Engineer: The target is the NFACT RNA-binding domain-containing protein from a Flavobacteriales bacterium.

Target sequence: MQQEIQIPSLQCNVLYTIGKNSQSNFDIIDAANPNDLWFHIQGESSCHVIASIPVDKKLDKKQLRQIVTQGAVLCKSKSRYKSNKNVSIIYTKVENVTKSEPVGTVIAENTKTIVI

Starting minibinder: QRRPRLSRAEAVAELVRLAREGAPPEEFRRFLREHFPGPGRIYYNTSDREQAEALRAAVAESGIDRRRITISLMQ

Predicted starting complex, target first:
């Protein structure tokens, strides 16, 4: 499932790709670029979300913050925690995500956390 | 004697193997430091309960900063 979201400080849409099951969570990782951002709920089962990052642009702090905030909101909105307060979302570059066994299992390195 | 250069997938598989086989804590810590050097946080998300339990035990016994690595059992 894909969704384009307007990022005001970038003045363009960013494409977000959402996995629906263990296999599609792997497929969206495989389709992504290394600098794309990967999102997941910390410590809980959730869909994976990938934000497609423009390959030729340097993002400033505000642009990155907005991209990250929207990815986290999207990840939370597709989860059973959508109505909870203070949900922790981890994110990192796709290049830092390694697939393992069984299908859907990943190790993510250099993760950062945003609470929403 | 182990090969010093592993792919990322091979390094992940070896980390899990060391945990499941109950390798000495010093060996587990050394391998983690060599192949996952940090300082970034590591998030391991798996649906395999035995894998998760083994990894948690190995991390706890190794003396690694718990804030560096999170093992999550995916539902």
């Amino acid at each position: 499932m894909q969704q384009e979201i307007q990022i005001p400080s970038l003045q363009c849409n960013v494409l977000y790709t959402i996995g629906k099951n263990s296999q599609s969570n792997f497929d969206i990782i495989d389709a992504a670029n290394p600098n794309d951002l990967w999102f997941h709920i910390q410590g809980e089962s959730s869909c994976h979300v990938i934000a497609s990052i423009p390959v030729d642009k340097k993002l400033d702090k505000k642009q990155l913050r907005q991209i990250v905030t929207q990815g986290a909101v999207l990840c939370k909105s597709k989860s059973r925690y959508k109505s909870n307060k203070n949900v922790s979302i981890i994110y990192t570059k796709v290049e830092n995500v390694t697939k393992s066994e069984p299908v859907g299992t990943v190790i993510a390195e250099n993760t950062k956390t945003i609470v929403i | 004697q182990r090969r010093p250069r592993l792919s990322r997938a091979e390094a992940v598989a070896e980390l899990v193997r060391l945990a499941r086989e109950g390798a000495p804590p010093e060996e587990f810590r050394r391998f983690l430091r060599e192949h996952f050097p940090g300082p970034g946080r590591i998030y391991y998300n798996t649906s395999d309960r035995e894998q998760a339990e083994a990894l948690r035990a190995a991390v706890a016994e190794s003396g690694i900063d718990r804030r560096r690595i999170t093992i999550s059992l995916m539902q």

Analyst: All structures and binding outcomes here are computational predictions, not measurements.

Engineer: What does the binder replacement F36→V do to complex formation?

Analyst: Complex formation is predicted to be disfavoured. F36, in a binder loop, rests against target I107 and E109. Valine may be too short to reach them, though the variant cannot be placed reliably on the target.

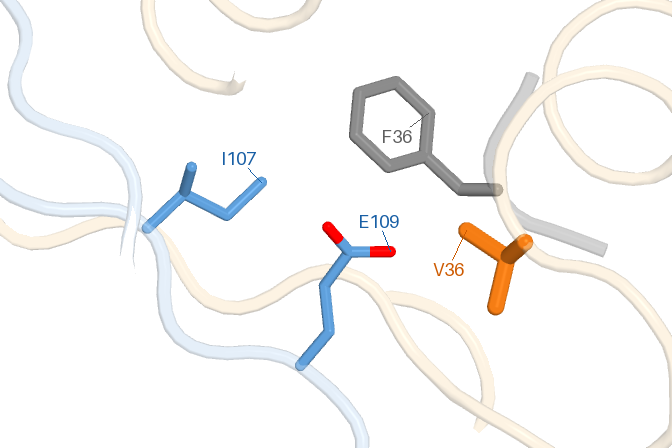
F36→V is overlaid on the earlier design's pose near target I107 and E109, with the old side chain gray, the new one orange and target residues blue. In every panel, a dashed line is a polar contact in that particular model; some don't hold up in repeat predictions, and the text doesn't count them.

Engineer: Does Y43→L, in the binder's first strand, help or hurt?

Analyst: It is predicted to help. Tyrosine touches target H40, Q42 and I90 and hydrogen-bonds to the G43 backbone. Leucine keeps only the I90 contact and the position's backbone bond to target A108, while binder Q75 loses its bond to target S45. A smaller aliphatic side chain may fit better despite the lost contacts. This variant becomes the parent sequence, the base for further replacements.

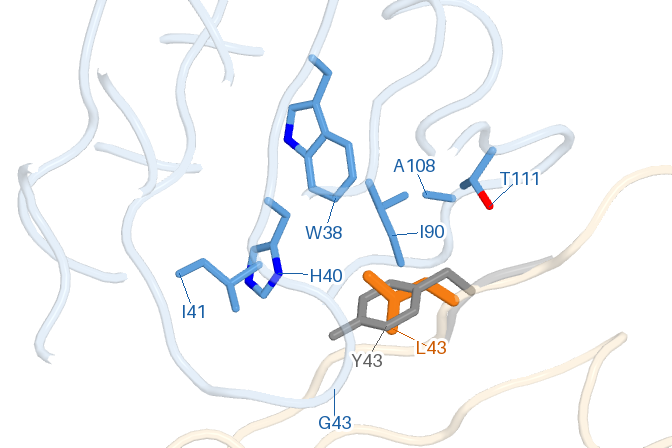
Y43→L is shown with target W38, H40, G43, I90 and A108.

Engineer: True or false: with N45→V, the binder no longer binds as well as the parent sequence.

Analyst: False; it is predicted to bind better. This first-strand position trades a hydrogen bond to target H40 for packing against H40 and V106, keeping its backbone bond to V106. That suggests a nonpolar side chain suits the spot. Binder L43 now also touches target H40, and binder R41 and T70 gain hydrogen bonds to target T111 and Q42, respectively, while binder Y44 loses one to target S100. N45→V joins the parent sequence.

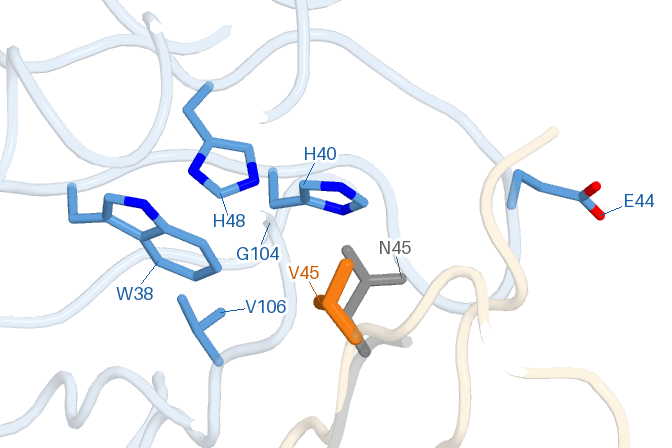
N45→V is shown with target W38, H40 and V106.

Engineer: Verdict on M74→S?

Analyst: Strongly detrimental, by prediction. The loop methionine grazes target N25, S45 and S46; serine grazes S22, S45 and G104. Binder V12, Y44 and T70 lose their respective contacts with target T98, I107 and Q42, so methionine may help seat the whole binder.

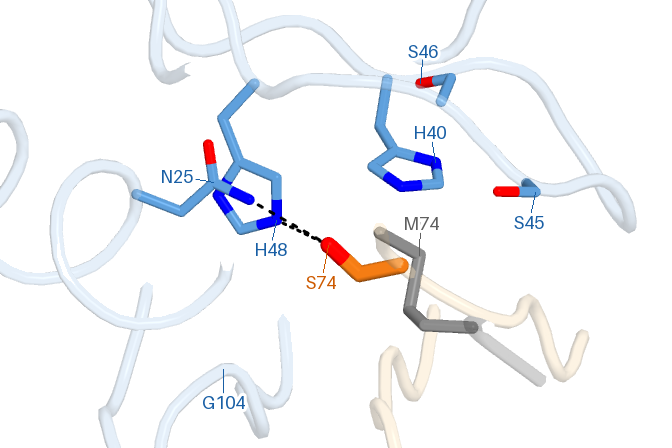
M74→S is shown with target N25, S45, S46 and G104.

Engineer: Which direction does affinity move with I42→L?

Analyst: Predicted affinity moves sharply downward. In the first strand, isoleucine lies against target I107. Leucine meets target E109 instead, and binder Y44 also loses I107. Isoleucine's branching close to the backbone probably suits this strand and its hydrophobic partner.

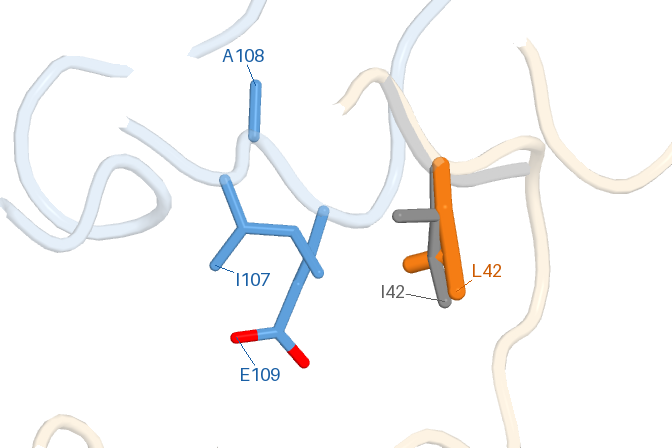
I42→L is shown with target I107, A108 and E109.

Engineer: Predict the effect of Y44→F on complex formation.

Analyst: It is predicted to be strongly disfavoured. Both rings reach from the first strand to target T105 and I107, so the contacts do not explain why the hydroxyl matters.

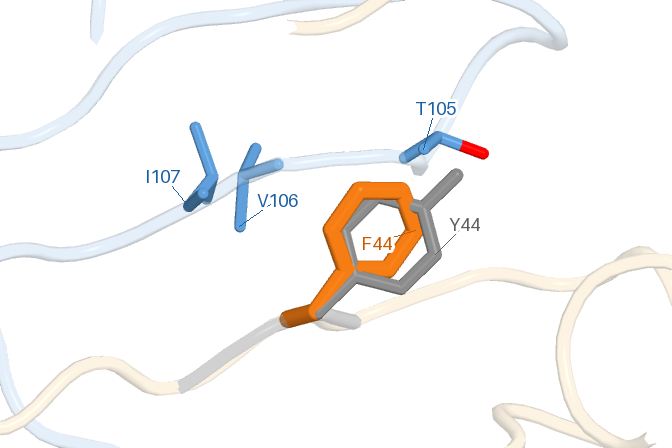
Y44→F is shown with target T105, V106 and I107.

Engineer: Does A9→Y + R41→L help or hurt?

Analyst: It hurts badly in the prediction. Binder A9, in the first helix, brushes target T98 and K99, while loop residue R41 makes backbone hydrogen bonds with target N110 and T111. No dependable bound arrangement emerges, and neither replacement can be blamed alone.

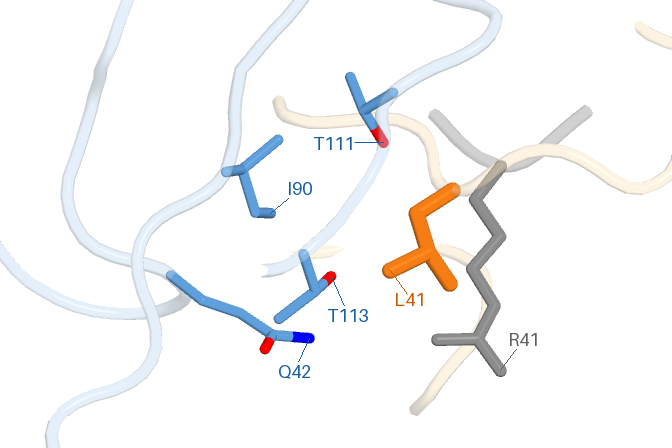
R41→L is shown with target Q42, I90, T111 and T113.

Engineer: True or false: V45→D + I71→L binds less well than the parent sequence.

Analyst: True, it is expected to bind far less well. Binder V45 sits against target H40 and V106, and I71, in the second strand, skims target G43. The variant's placement is uncertain. Burying aspartate's charge could be costly, but this trial does not isolate it.

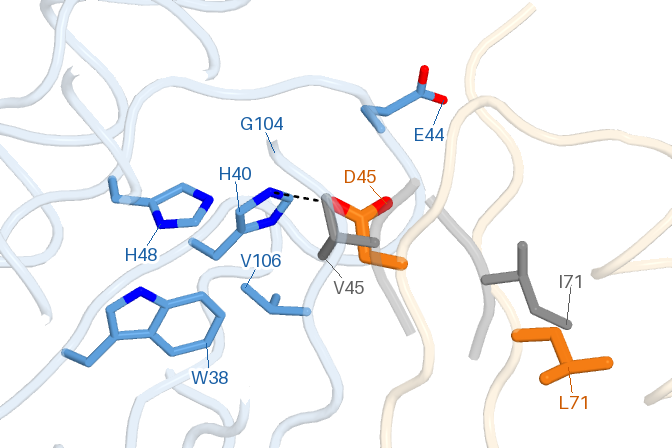
V45→D + I71→L is shown with target H40, E44 and V106.

Engineer: Verdict on R33→E?

Analyst: Detrimental, as modelled. Neither side chain at this second-helix position steadily touches the target. Binder Y44 loses target I107, but the contacts offer no direct link to the charge reversal.

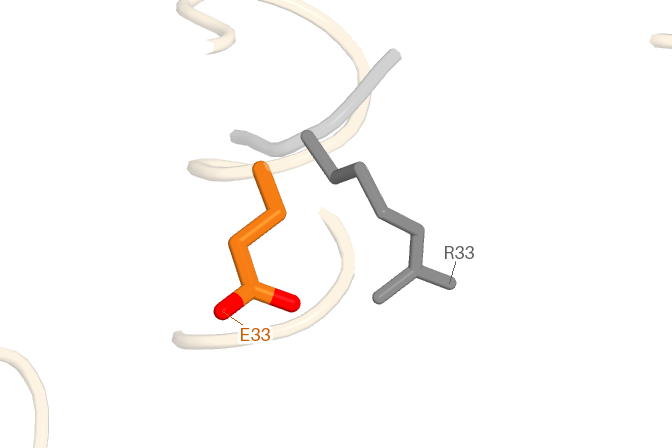
R33→E is shown with no target residue near enough to draw.

Engineer: Which way does affinity go with R8→H?

Analyst: Steeply downward, by prediction. From the first helix, R8 leans on target T98 and forms a salt bridge with E109. Histidine is shorter and mostly uncharged, so it probably cannot keep that bridge, though its contacts are unresolved.

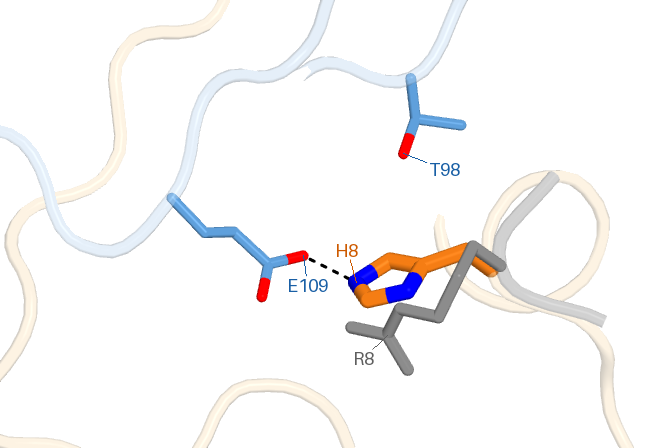
R8→H is shown with target T98 and E109.

Engineer: How does D48→M affect complex formation?

Analyst: It is predicted to be heavily disfavoured. Either loop residue touches target P102, but with methionine, binder Q51 and T70 lose their hydrogen bonds to the target's E101 backbone and Q42. Aspartate may hold the loop in a useful shape.

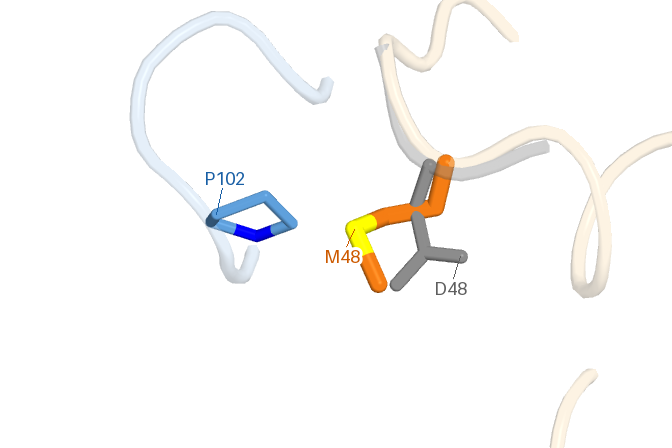
D48→M is shown with target P102.

Engineer: Does V45→A + I71→V help or hurt?

Analyst: Neither; predicted binding is about the same, and the parent sequence stays. Alanine keeps the backbone bond to target V106 but gives up packing with H40 and V106, while binder position 71 still skims target G43. Binder Y44 loses target I107, whereas binder I42 and Q75 gain contacts with target E109 and S45. Valine's packing thus seems dispensable, at least in this combination.

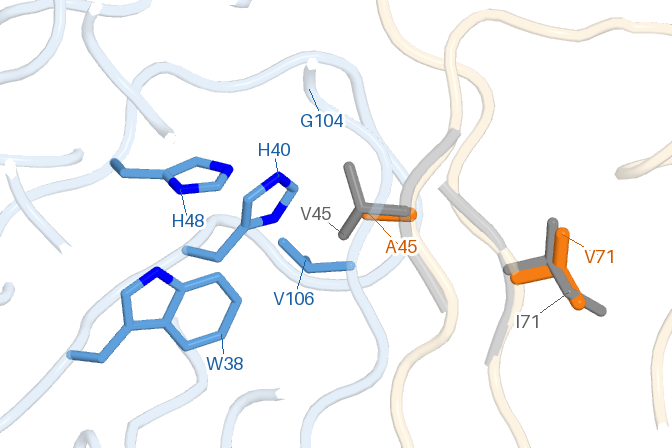
V45→A + I71→V is shown with target W38, H40 and V106.

Engineer: True or false: F36→K + L73→Y weakens binding.

Analyst: True, predicted binding is much weaker. Lysine puts a charge where binder F36 meets target I107 and E109, and tyrosine enlarges second-strand L73, which only brushes target S45. With no trustworthy structure for the complex, either could be responsible.

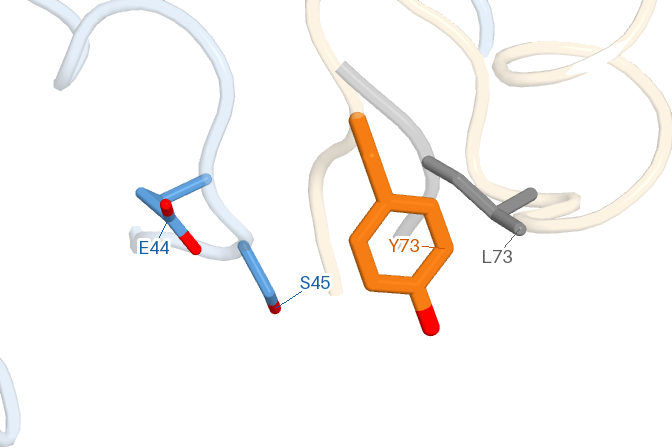
L73→Y is shown with target E44 and S45.

Engineer: Verdict on F36→H?

Analyst: Highly detrimental in the prediction. Histidine's contacts cannot be assigned, but its ring is more polar than phenylalanine's. Together with the valine trial, this suggests the site by target I107 and E109 needs both size and hydrophobicity.

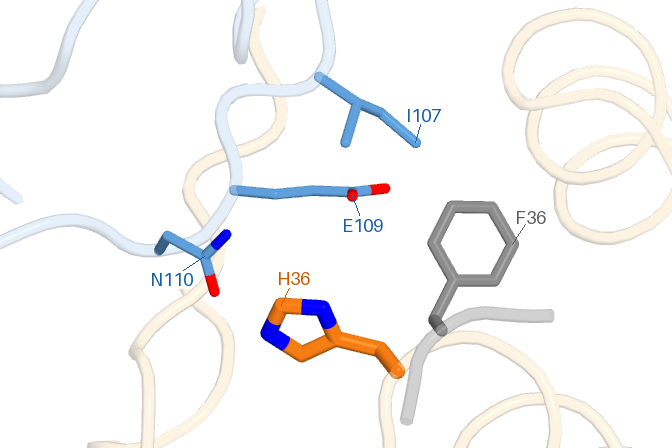
F36→H is shown with target I107, E109 and N110.

Engineer: Where does affinity move with A9→P + V16→I?

Analyst: Predicted affinity moves upward. Both positions lie in the first helix. Proline settles against target T98, which alanine only grazed, and binder I42 adds contact with target E109. Binder position 16 has no steady target contact before or after. Proline may stiffen the helix's start and isoleucine may improve internal packing, but their effects cannot be separated. Both enter the parent sequence.

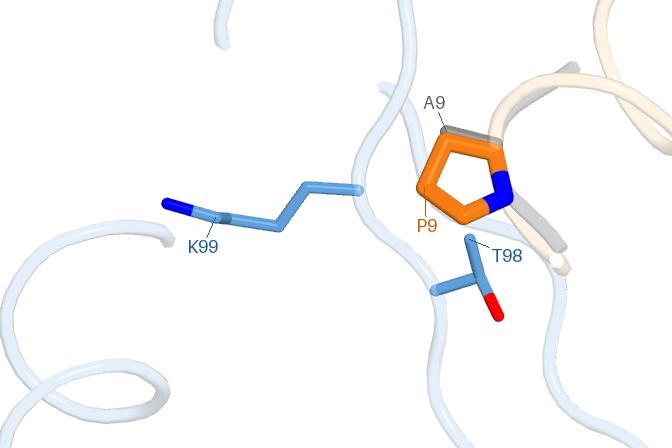
A9→P is shown with target T98 and K99.

Engineer: Predict what I42→Y does to complex formation.

Analyst: It is predicted to be strongly disfavoured. Binder I42 now fits against target I107 and E109. Tyrosine yields no reliable placement but, like leucine, may have an unsuitable shape for that space.

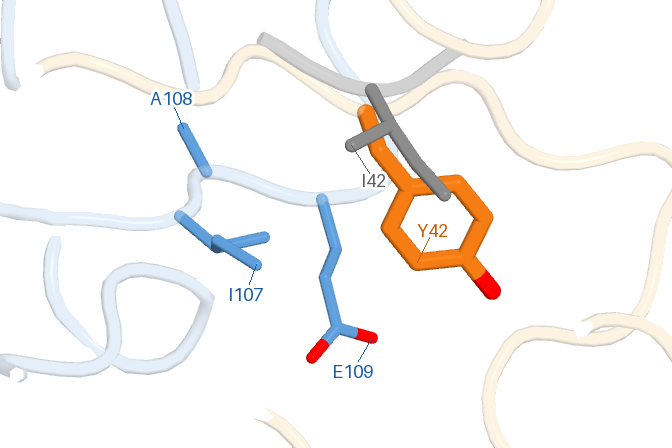
I42→Y is shown with target I107, A108 and E109.

Engineer: Does R8→T help or hurt?

Analyst: It is expected to hurt greatly. The variant's contacts are uncertain, but short, neutral threonine cannot reproduce arginine's salt bridge to target E109. As with histidine, reach and charge appear to matter.

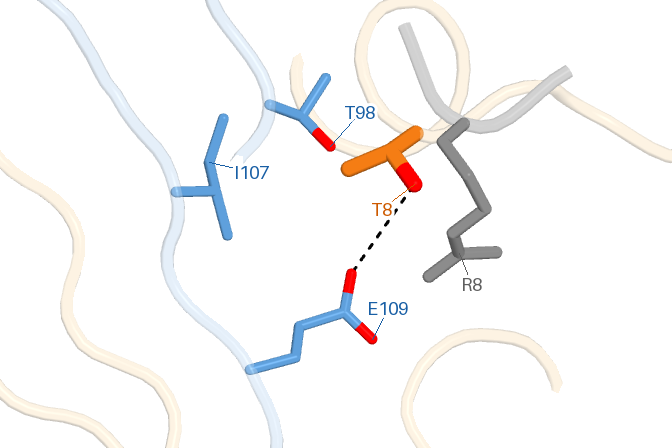
R8→T is shown with target T98, I107 and E109.

Engineer: True or false: F36→H + I42→M falls short of the parent sequence.

Analyst: True, computed binding is far weaker. In the parent sequence, both positions touch target E109, and binder I42 also meets target I107. The variant has no credible bound position. F36→H was already damaging alone, so methionine's share is unknown.

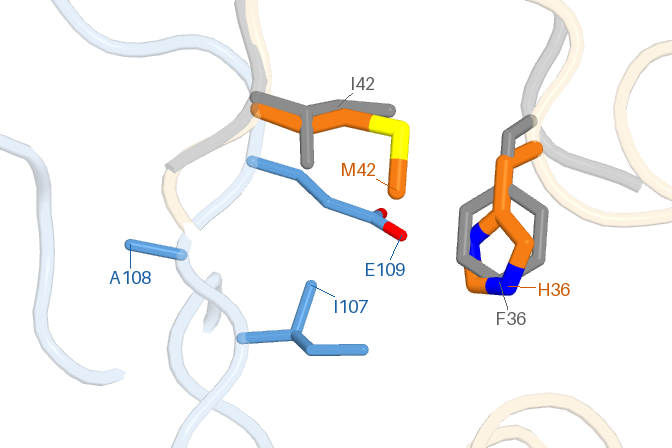
F36→H + I42→M is shown with target I107, A108 and E109.

Engineer: Verdict on M74→A?

Analyst: Very detrimental, as predicted. Methionine's glancing contacts with target N25, H40, S45 and S46 shrink to S45 alone, and binder I42 loses target I107. As with serine, shortening this side chain seems to unsettle distant contacts.

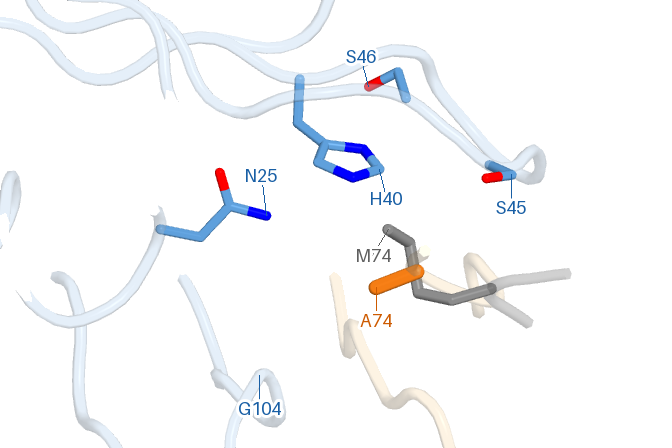
M74→A is shown with target N25, H40, S45 and S46.

Engineer: Which design is best overall?

Analyst: The one carrying A9→P + V16→I + Y43→L + N45→V. It is predicted to bind far better than the starting design, with a confidently modelled interface.

Final sequence: QRRPRLSRPEAVAELIRLAREGAPPEEFRRFLREHFPGPGRILYVTSDREQAEALRAAVAESGIDRRRITISLMQ

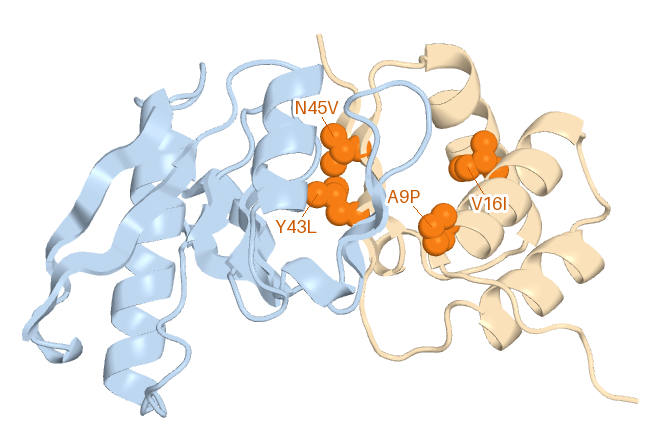
The whole final complex shows the target in pale blue and the binder in pale orange, with side chains that differ from the start as orange spheres.

Engineer: What does this target want from a binder?

Analyst: The predictions favour a binder segment, positions 41 to 45, whose backbone pairs with target V106, A108, N110 and T111. Binder I42 and Y44 cover target I107, while aliphatic L43 and a small nonpolar residue at 45 face the target's H40, I90 and V106 surface.

Around that strand, they favour the binder's long, positive R8 and large, hydrophobic F36 beside target E109, along with binder D48, M74 and the pairing of P9 with I16. They argue against shortening binder positions 8 or 74, making 36 smaller or polar, reversing the charge at 33, and possibly placing a charge at 45. Even the conservative replacements I42→L and Y44→F carry large predicted costs.